# Designing a minibinder against a cysteine-rich VLP

The target, cysteine-rich VLP from Eubacteriales (possibly one domain of it): MIEATDTRFCKNCLLMDQAEEDQKDLKKYLSVIRDEDKTDEKLYEERLNICRTCDKLIEATCEACGCYVEFRAAIKHGKCPKKKW

The starting minibinder, 74 residues long: SRRERRLWRLVGFVVLTQFYRIHDYEPESMAKRIVEFIKKNGLSDLVSEEELQLALEIFRENFDFFVEQIKINQ

Computed backbone of the complex, before any changes:
């Protein structure tokens, strides 16, 4: 059984669902976004919930935008490349 | 590869956060802004100098794709 410190490849996972080190990297990236550019928490969660069920999500990355969905979703002026939000 | 995927995501982060409401899409000036942002905002500890140059290569080779990502946010 291989589990504890290993994060298996998870096609539909977000970074927040992965190992603690990946979560720290996410926090670092989000901390660099200016507060005036950040989406409020309610909208952020709504965007992420949509991305969790999207068939374009691969390893926390959207195939259409090429970056972590958690980055695009966190930006106030961000828009889904497939217009799902 | 994992390294290329990680560097691709770094470039995407900078592009999505730093290029808003721009009208001139010039690769070299934008590449300079990417480097400046990474160094200015404490992201340089996430990449070596070699990896930074590889990230810029990714940006230049896929310039049209990254421009499209910026335009989506306009």
């Amino acid at each position: 059984m291989i589990e504890a410190t290993d994060t298996r490849f998870c096609k539909n996972c977000l970074l927040m669902d992965q190992a603690e080190e990946d979560q720290k990297d996410l926090k670092k990236y989000l901390s660099v976004i200016r507060d005036e550019d950040k989406t409020d928490e309610k909208l952020y969660e709504e965007r992420l919930n949509i991305c969790r069920t999207c068939d374009k999500l691969i390893e926390a990355t959207c195939e259409a935008c090429g970056c972590y969905v958690e980055f695009r979703a966190a930006i106030k002026h961000g828009k889904c490349p497939k217009k799902k939000w | 590869s994992r390294r290329e995927r990680r560097l691709w995501r770094l470039v995407g982060f900078v592009v999505l956060t730093q290029f808003y409401r721009i009208h001139d899409y010039e690769p070299e000036s934008m590449a300079k802004r990417i480097v400046e942002f990474i160094k200015k905002n404490g992201l340089s500890d996430l990449v070596s100098e070699e990896e930074l140059q590889l990230a810029l290569e990714i940006f230049r080779e896929n310039f049209d794709f990254f421009v499209e990502q910026i335009k989506i946010n306009q």

The target site combines a helical surface bearing Tyr29, Val32 and Phe71 with loops around Cys65 and His77. Binder helix 1 lies across it, with Phe13 against target Tyr29, Val32, Ile33 and Phe71. Helix 2 also touches target Val32, while helix 3 reaches target Cys65, Lys79 and Pro81.

The structures and the effect of every substitution are inferred from computer predictions, not measured. Each candidate alters the binder and is compared with its parent, the best design so far.

## p.Glu61Lys

What happens when p.Glu61Lys reverses a charge on helix 3?

Result: Predicted affinity is essentially unchanged, and the parent stays. Neither glutamate nor lysine keeps contact with the target, which probably explains why the charge matters little.

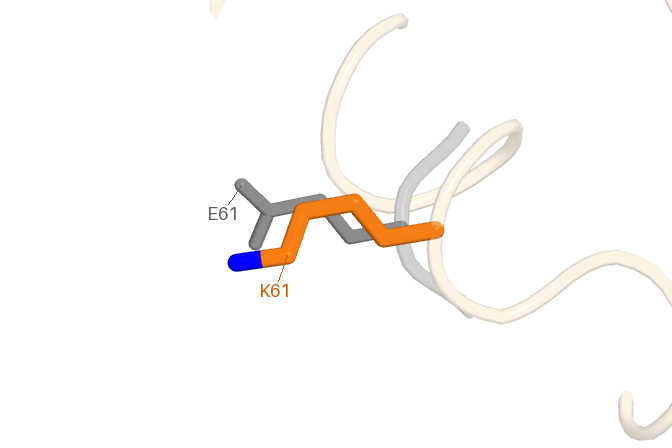
Close-up of p.Glu61Lys, with the old side chain gray and the new one orange; target residues, blue in other close-ups, are too distant to appear. Only one of the repeated predictions is pictured each time, with dashes for its possible hydrogen bonds; a bond that most other predictions lack is treated as absent in the text.

## p.Tyr20Phe and p.Ile72Tyr

How does the binder fare with p.Tyr20Phe in a loop and p.Ile72Tyr on helix 3?

Result: The candidate is about level in the prediction and is not kept. Binder Phe20 still rests against target His77, so that contact needs no hydroxyl. Binder Tyr72 keeps target Pro81 but loses Lys79. Elsewhere, binder Arg2 and Arg6 gain salt bridges to target Asp22 and Asp25, respectively, while binder Thr17 and Asn73 lose packing. Gains and losses may cancel.

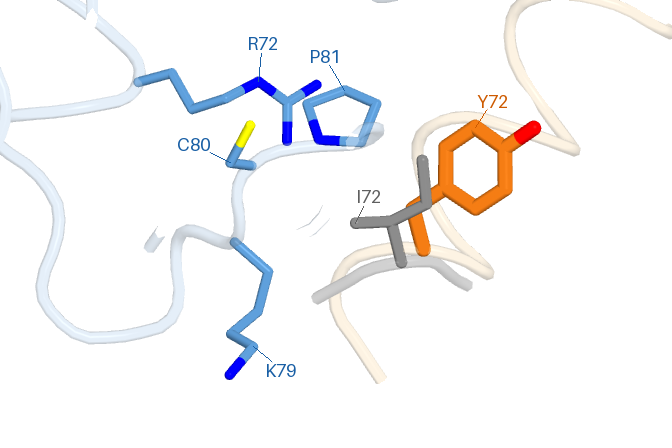
The p.Ile72Tyr substitution beside target Arg72, Lys79, Cys80 and Pro81.

## p.Arg5Thr

What follows when p.Arg5Thr places a short, neutral side chain on helix 1?

Result: The prediction hardly moves, so the parent remains. Binder Arg5 forms a salt bridge with target Glu59, whereas threonine has no lasting partner. The bridge appears dispensable.

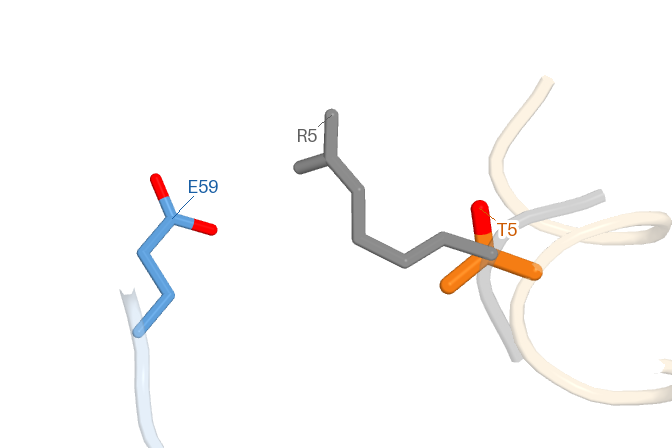
The p.Arg5Thr substitution with target Glu59.

## p.Leu10Lys and p.Thr17Asn

What do p.Leu10Lys and p.Thr17Asn do together on helix 1?

Result: Predicted affinity falls, and both are discarded. In the parent, binder Leu10 lies against target Tyr29, and binder Thr17 against target Ile75. The candidate cannot be placed reliably, so its contacts are unknown. More polar side chains plausibly suit these hydrophobic partners poorly, but neither substitution can be blamed alone.

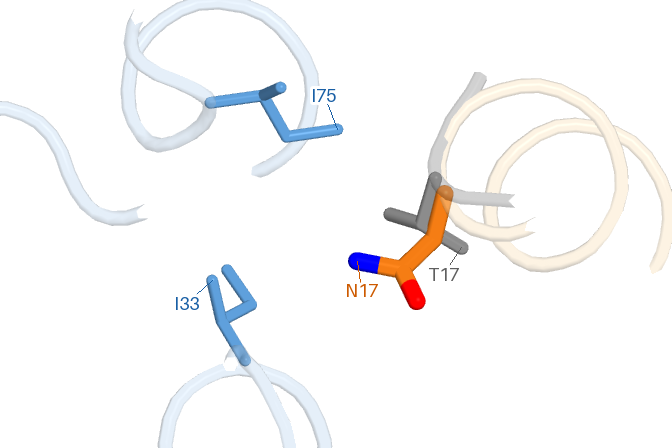
The p.Thr17Asn substitution near target Ile33 and Ile75.

## p.Leu16His and p.Thr17Leu

How do the neighbouring helix 1 substitutions p.Leu16His and p.Thr17Leu affect the design?

Result: Candidate and parent roughly tie in the prediction, and the parent stays. Binder His16 keeps target Cys67 but loses Arg72, while the more hydrophobic binder Leu17 reaches target Ile33 as well as Ile75. That added packing may offset the loss.

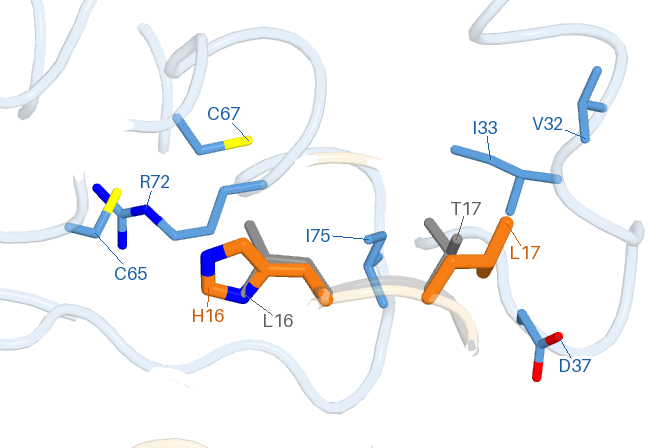
The p.Leu16His and p.Thr17Leu substitutions among target residues including Ile33, Cys67, Arg72 and Ile75.

## p.Tyr20Ser

What is the effect of replacing the loop's aromatic ring through p.Tyr20Ser?

Result: Predicted affinity holds steady, and tyrosine is retained. The ring leans on target His77, which the small serine only grazes. This packing seems to contribute little.

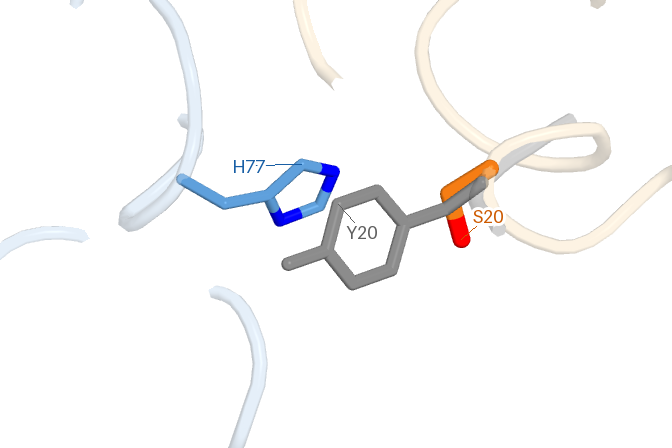
The p.Tyr20Ser substitution with target His77.

## p.Arg5Asn

How does an amide serve on helix 1, in p.Arg5Asn?

Result: There is no clear predicted change, so the parent continues. The salt bridge to target Glu59 disappears, while binder Leu43 picks up target Tyr29. As with threonine, the bridge looks optional.

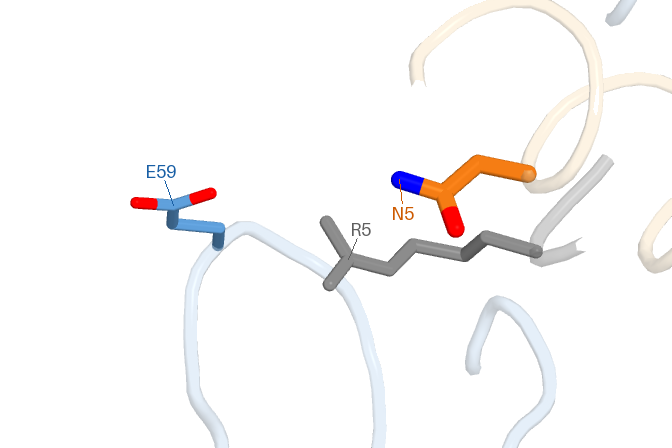
The p.Arg5Asn substitution with target Glu59.

## p.Ile72Gln

What happens when p.Ile72Gln makes the end of helix 3 more polar?

Result: The candidate matches the parent in the prediction and is set aside. Glutamine touches target Pro81 but not Lys79, and binder Asn73 loses its packing against target His77. This edge of the interface appears tolerant.

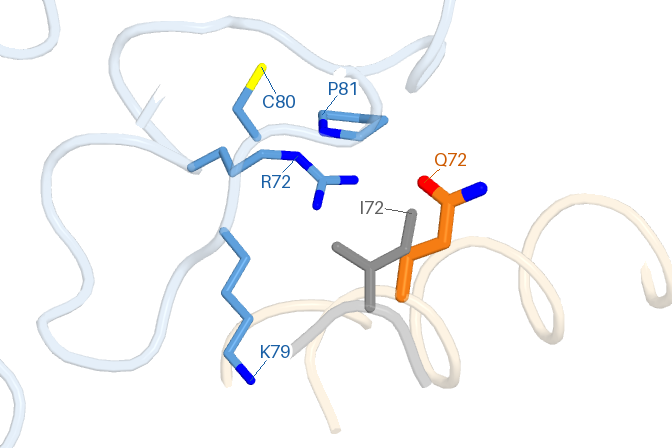
The p.Ile72Gln substitution beside target Arg72, Lys79, Cys80 and Pro81.

## p.Phe65Ile

What comes of p.Phe65Ile, which swaps a ring on helix 3 for a smaller, branched side chain?

Result: This candidate comes out ahead in the prediction and becomes the parent. Binder Phe65 sits against target Cys65, yet isoleucine makes no persistent target contact. On helix 1, binder Arg9 gains salt bridges to target Asp22 and Asp25 and packing against Tyr29, while binder Gln69 loses a hydrogen bond to target Arg72. The benefit may be indirect, with reduced bulk letting the binder settle differently.

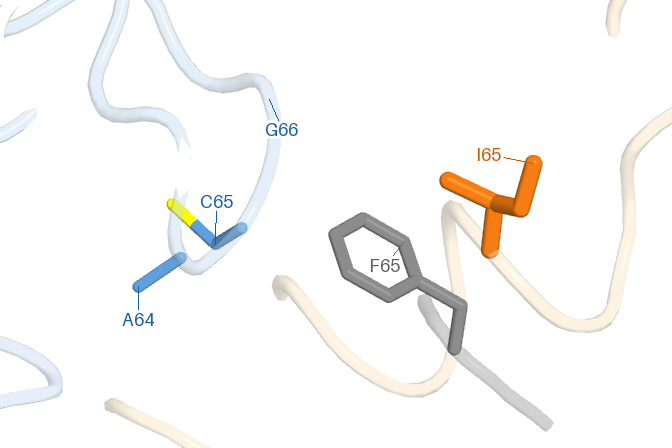
The p.Phe65Ile substitution near target Ala64, Cys65 and Gly66.

## p.Arg9Tyr

How does p.Arg9Tyr, exchanging charge for a ring on helix 1, compare?

Result: It comes out behind in the prediction and is dropped. Arginine bridges to target Asp22 and Asp25, lies against Tyr29, Tyr68 and Phe71, and hydrogen-bonds to Tyr68. Tyrosine packs only against target Thr61 and Tyr68. Its rigid ring may fit poorly into the aromatic cluster.

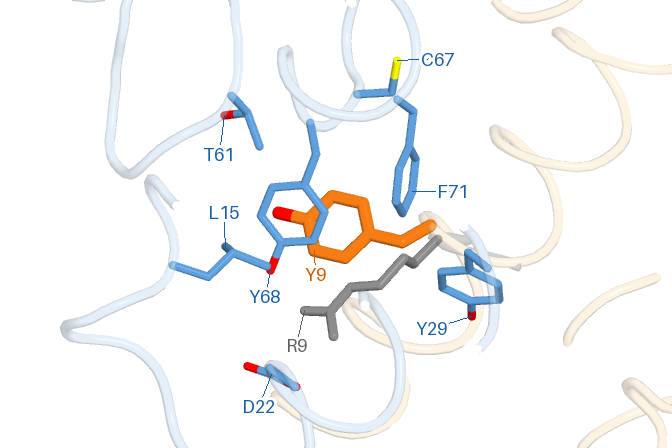
The p.Arg9Tyr substitution among target residues including Asp22, Tyr29, Thr61, Tyr68 and Phe71.

## p.Arg9Ile

How does p.Arg9Ile, exchanging the same charge for a branched hydrocarbon, compare?

Result: Predicted affinity rises, making this the new parent. Isoleucine gives up arginine's salt bridges and hydrogen bond but keeps the packing against target Tyr29, Tyr68 and Phe71. Binder Arg5 and Trp8 gain hydrogen bonds to the target backbone at Glu59 and Cys65, respectively. Taken with the tyrosine candidate, this suggests that fitting the aromatic cluster matters more than charge.

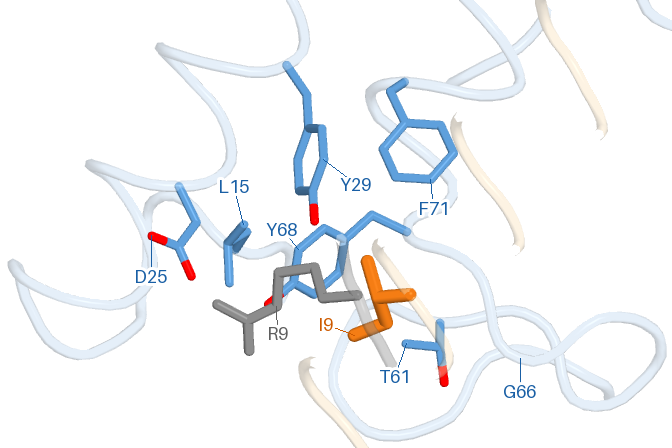
The p.Arg9Ile substitution among target residues including Asp25, Tyr29, Tyr68 and Phe71.

## p.Ile72Tyr

What does p.Ile72Tyr do alone in this parent?

Result: Little changes in predicted affinity, and isoleucine stays. Tyrosine extends the packing from target Lys79 and Pro81 to Cys80 and Lys83 and adds backbone hydrogen bonds. Contacts shift elsewhere too, with binder Thr17 leaving target Ile75. A richer local network need not improve the whole interface.

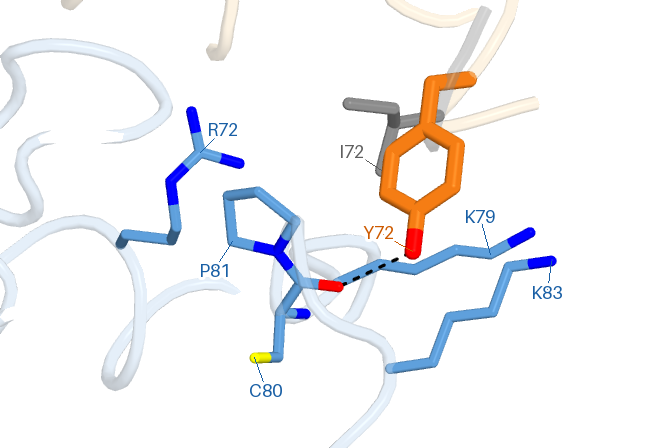
The p.Ile72Tyr substitution beside target Arg72, Lys79, Cys80, Pro81 and Lys83.

## p.Arg5Leu and p.Leu10Glu

What follows from combining p.Arg5Leu and p.Leu10Glu on helix 1?

Result: Predicted affinity falls sharply, and the parent stands. There, binder Arg5 pairs with target Glu59 and binder Leu10 covers target Tyr29; the candidate has no dependable modelled arrangement. Since other replacements of Arg5 are tolerated, a charge against the target's ring is the likelier cause, though Glu10 is not tested alone.

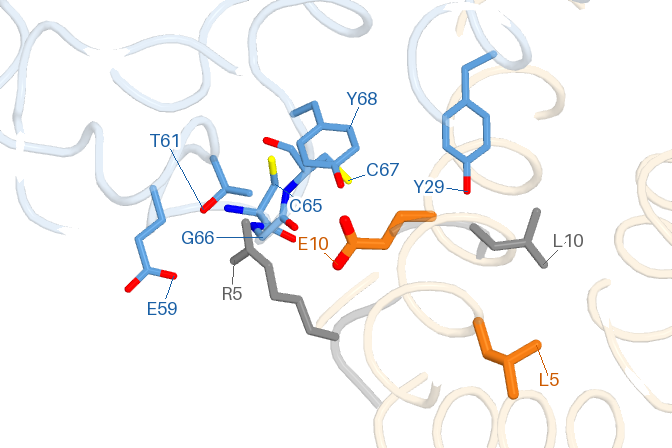
The p.Arg5Leu and p.Leu10Glu substitutions laid onto the parent's pose, with target residues including Tyr29, Glu59 and Tyr68.

## p.Arg5Lys

What happens when p.Arg5Lys supplies a different positive side chain?

Result: The prediction is about even, so arginine remains. Lysine preserves the salt bridge to target Glu59 but not the hydrogen bond to its backbone, which apparently adds little.

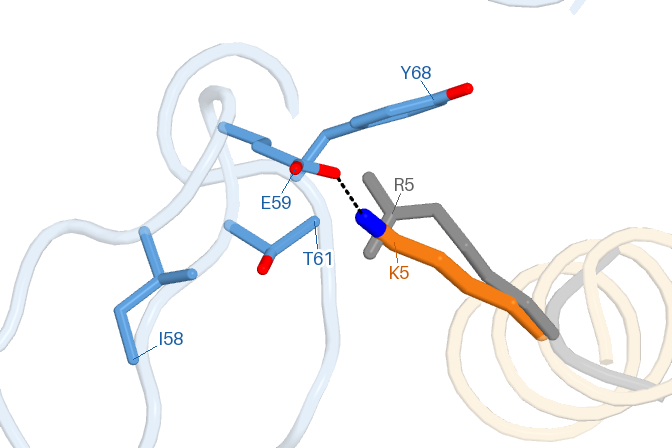
The p.Arg5Lys substitution near target Ile58, Glu59, Thr61 and Tyr68.

## p.Arg2His and p.Gln18Leu

How do p.Arg2His and p.Gln18Leu, at opposite ends of helix 1, affect the design?

Result: The candidate comes out far ahead in the prediction, and both substitutions carry forward. Binder Arg2 only brushes target Glu21, and histidine only brushes Glu21 and Asp22. Binder position 18 has no stable target contact before or after. Binder Arg6 gains packing and a salt bridge with target Glu21, while binder Leu16 and Thr17 lose some packing. These contacts do not explain so large a gain, and neither substitution can take sole credit.

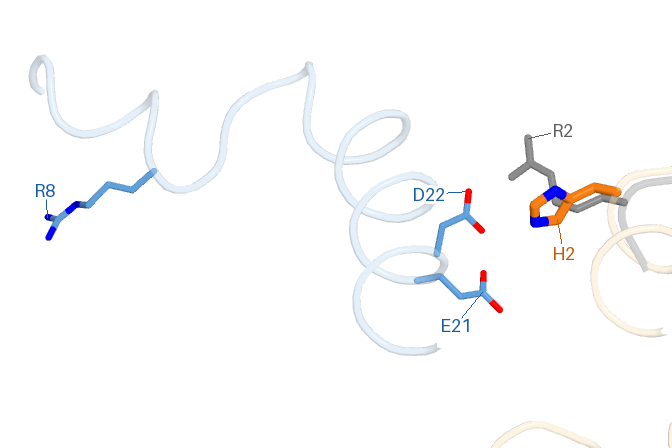
The p.Arg2His substitution near target Arg8, Glu21 and Asp22.

## p.Gly42His

What does p.Gly42His do in the loop after helix 2?

Result: Predicted affinity falls, so glycine stays. Both residues merely skim target Lys28, leaving the result unexplained by contacts. The loop may need a backbone shape that glycine adopts more easily.

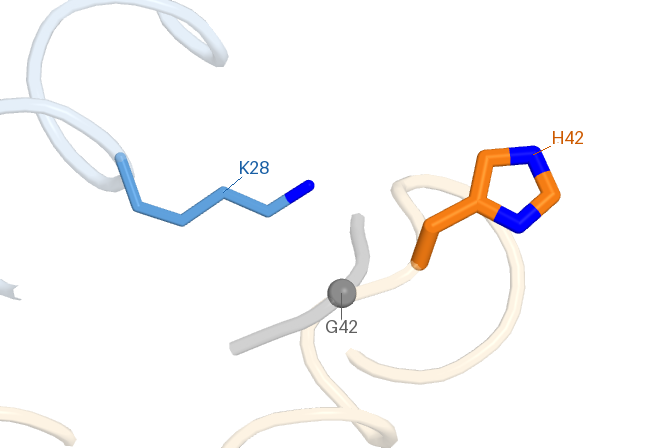
The p.Gly42His substitution with target Lys28.

## The final design and what this target wants

The best design carries p.Arg2His, p.Arg9Ile, p.Gln18Leu and p.Phe65Ile. It is far ahead of the start in the prediction, with a confidently modelled interface.

Its sequence: SHRERRLWILVGFVVLTLFYRIHDYEPESMAKRIVEFIKKNGLSDLVSEEELQLALEIFRENFDIFVEQIKINQ

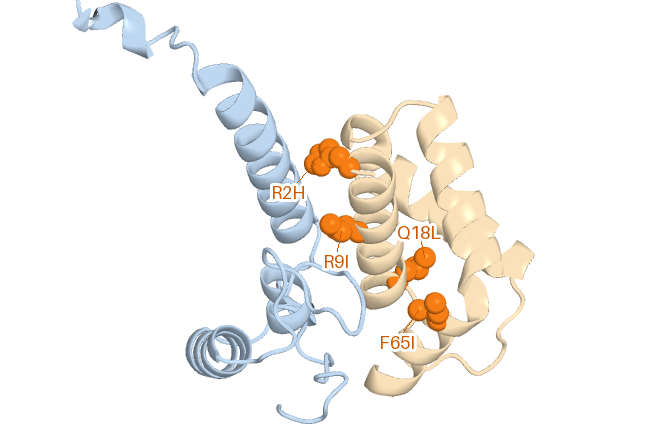
The final complex, with the target pale blue, the binder pale orange and side chains that differ from the start as orange spheres.

The predictions favor a hydrophobic face on binder helix 1, with Ile9, Leu10 and Phe13 meeting the target patch of Tyr29, Val32, Tyr68 and Phe71. Binder Phe37, Leu43 and Leu46 extend this packing. Around it, binder Arg6 pairs with target Glu21 and Asp25, and binder Trp8 and Asn73 hydrogen-bond to the target backbone. Of these binder positions, only 9 and 10 are varied, so the other roles rest on modelled contacts.

The predictions also favor isoleucine over phenylalanine at binder position 65, and His2 together with Leu18. Binder positions 5, 20, 61 and 72 tolerate the single substitutions tried. The choices to avoid in the binder are tyrosine at 9, histidine at 42 and probably a charge at 10, though that last inference comes only from paired substitutions.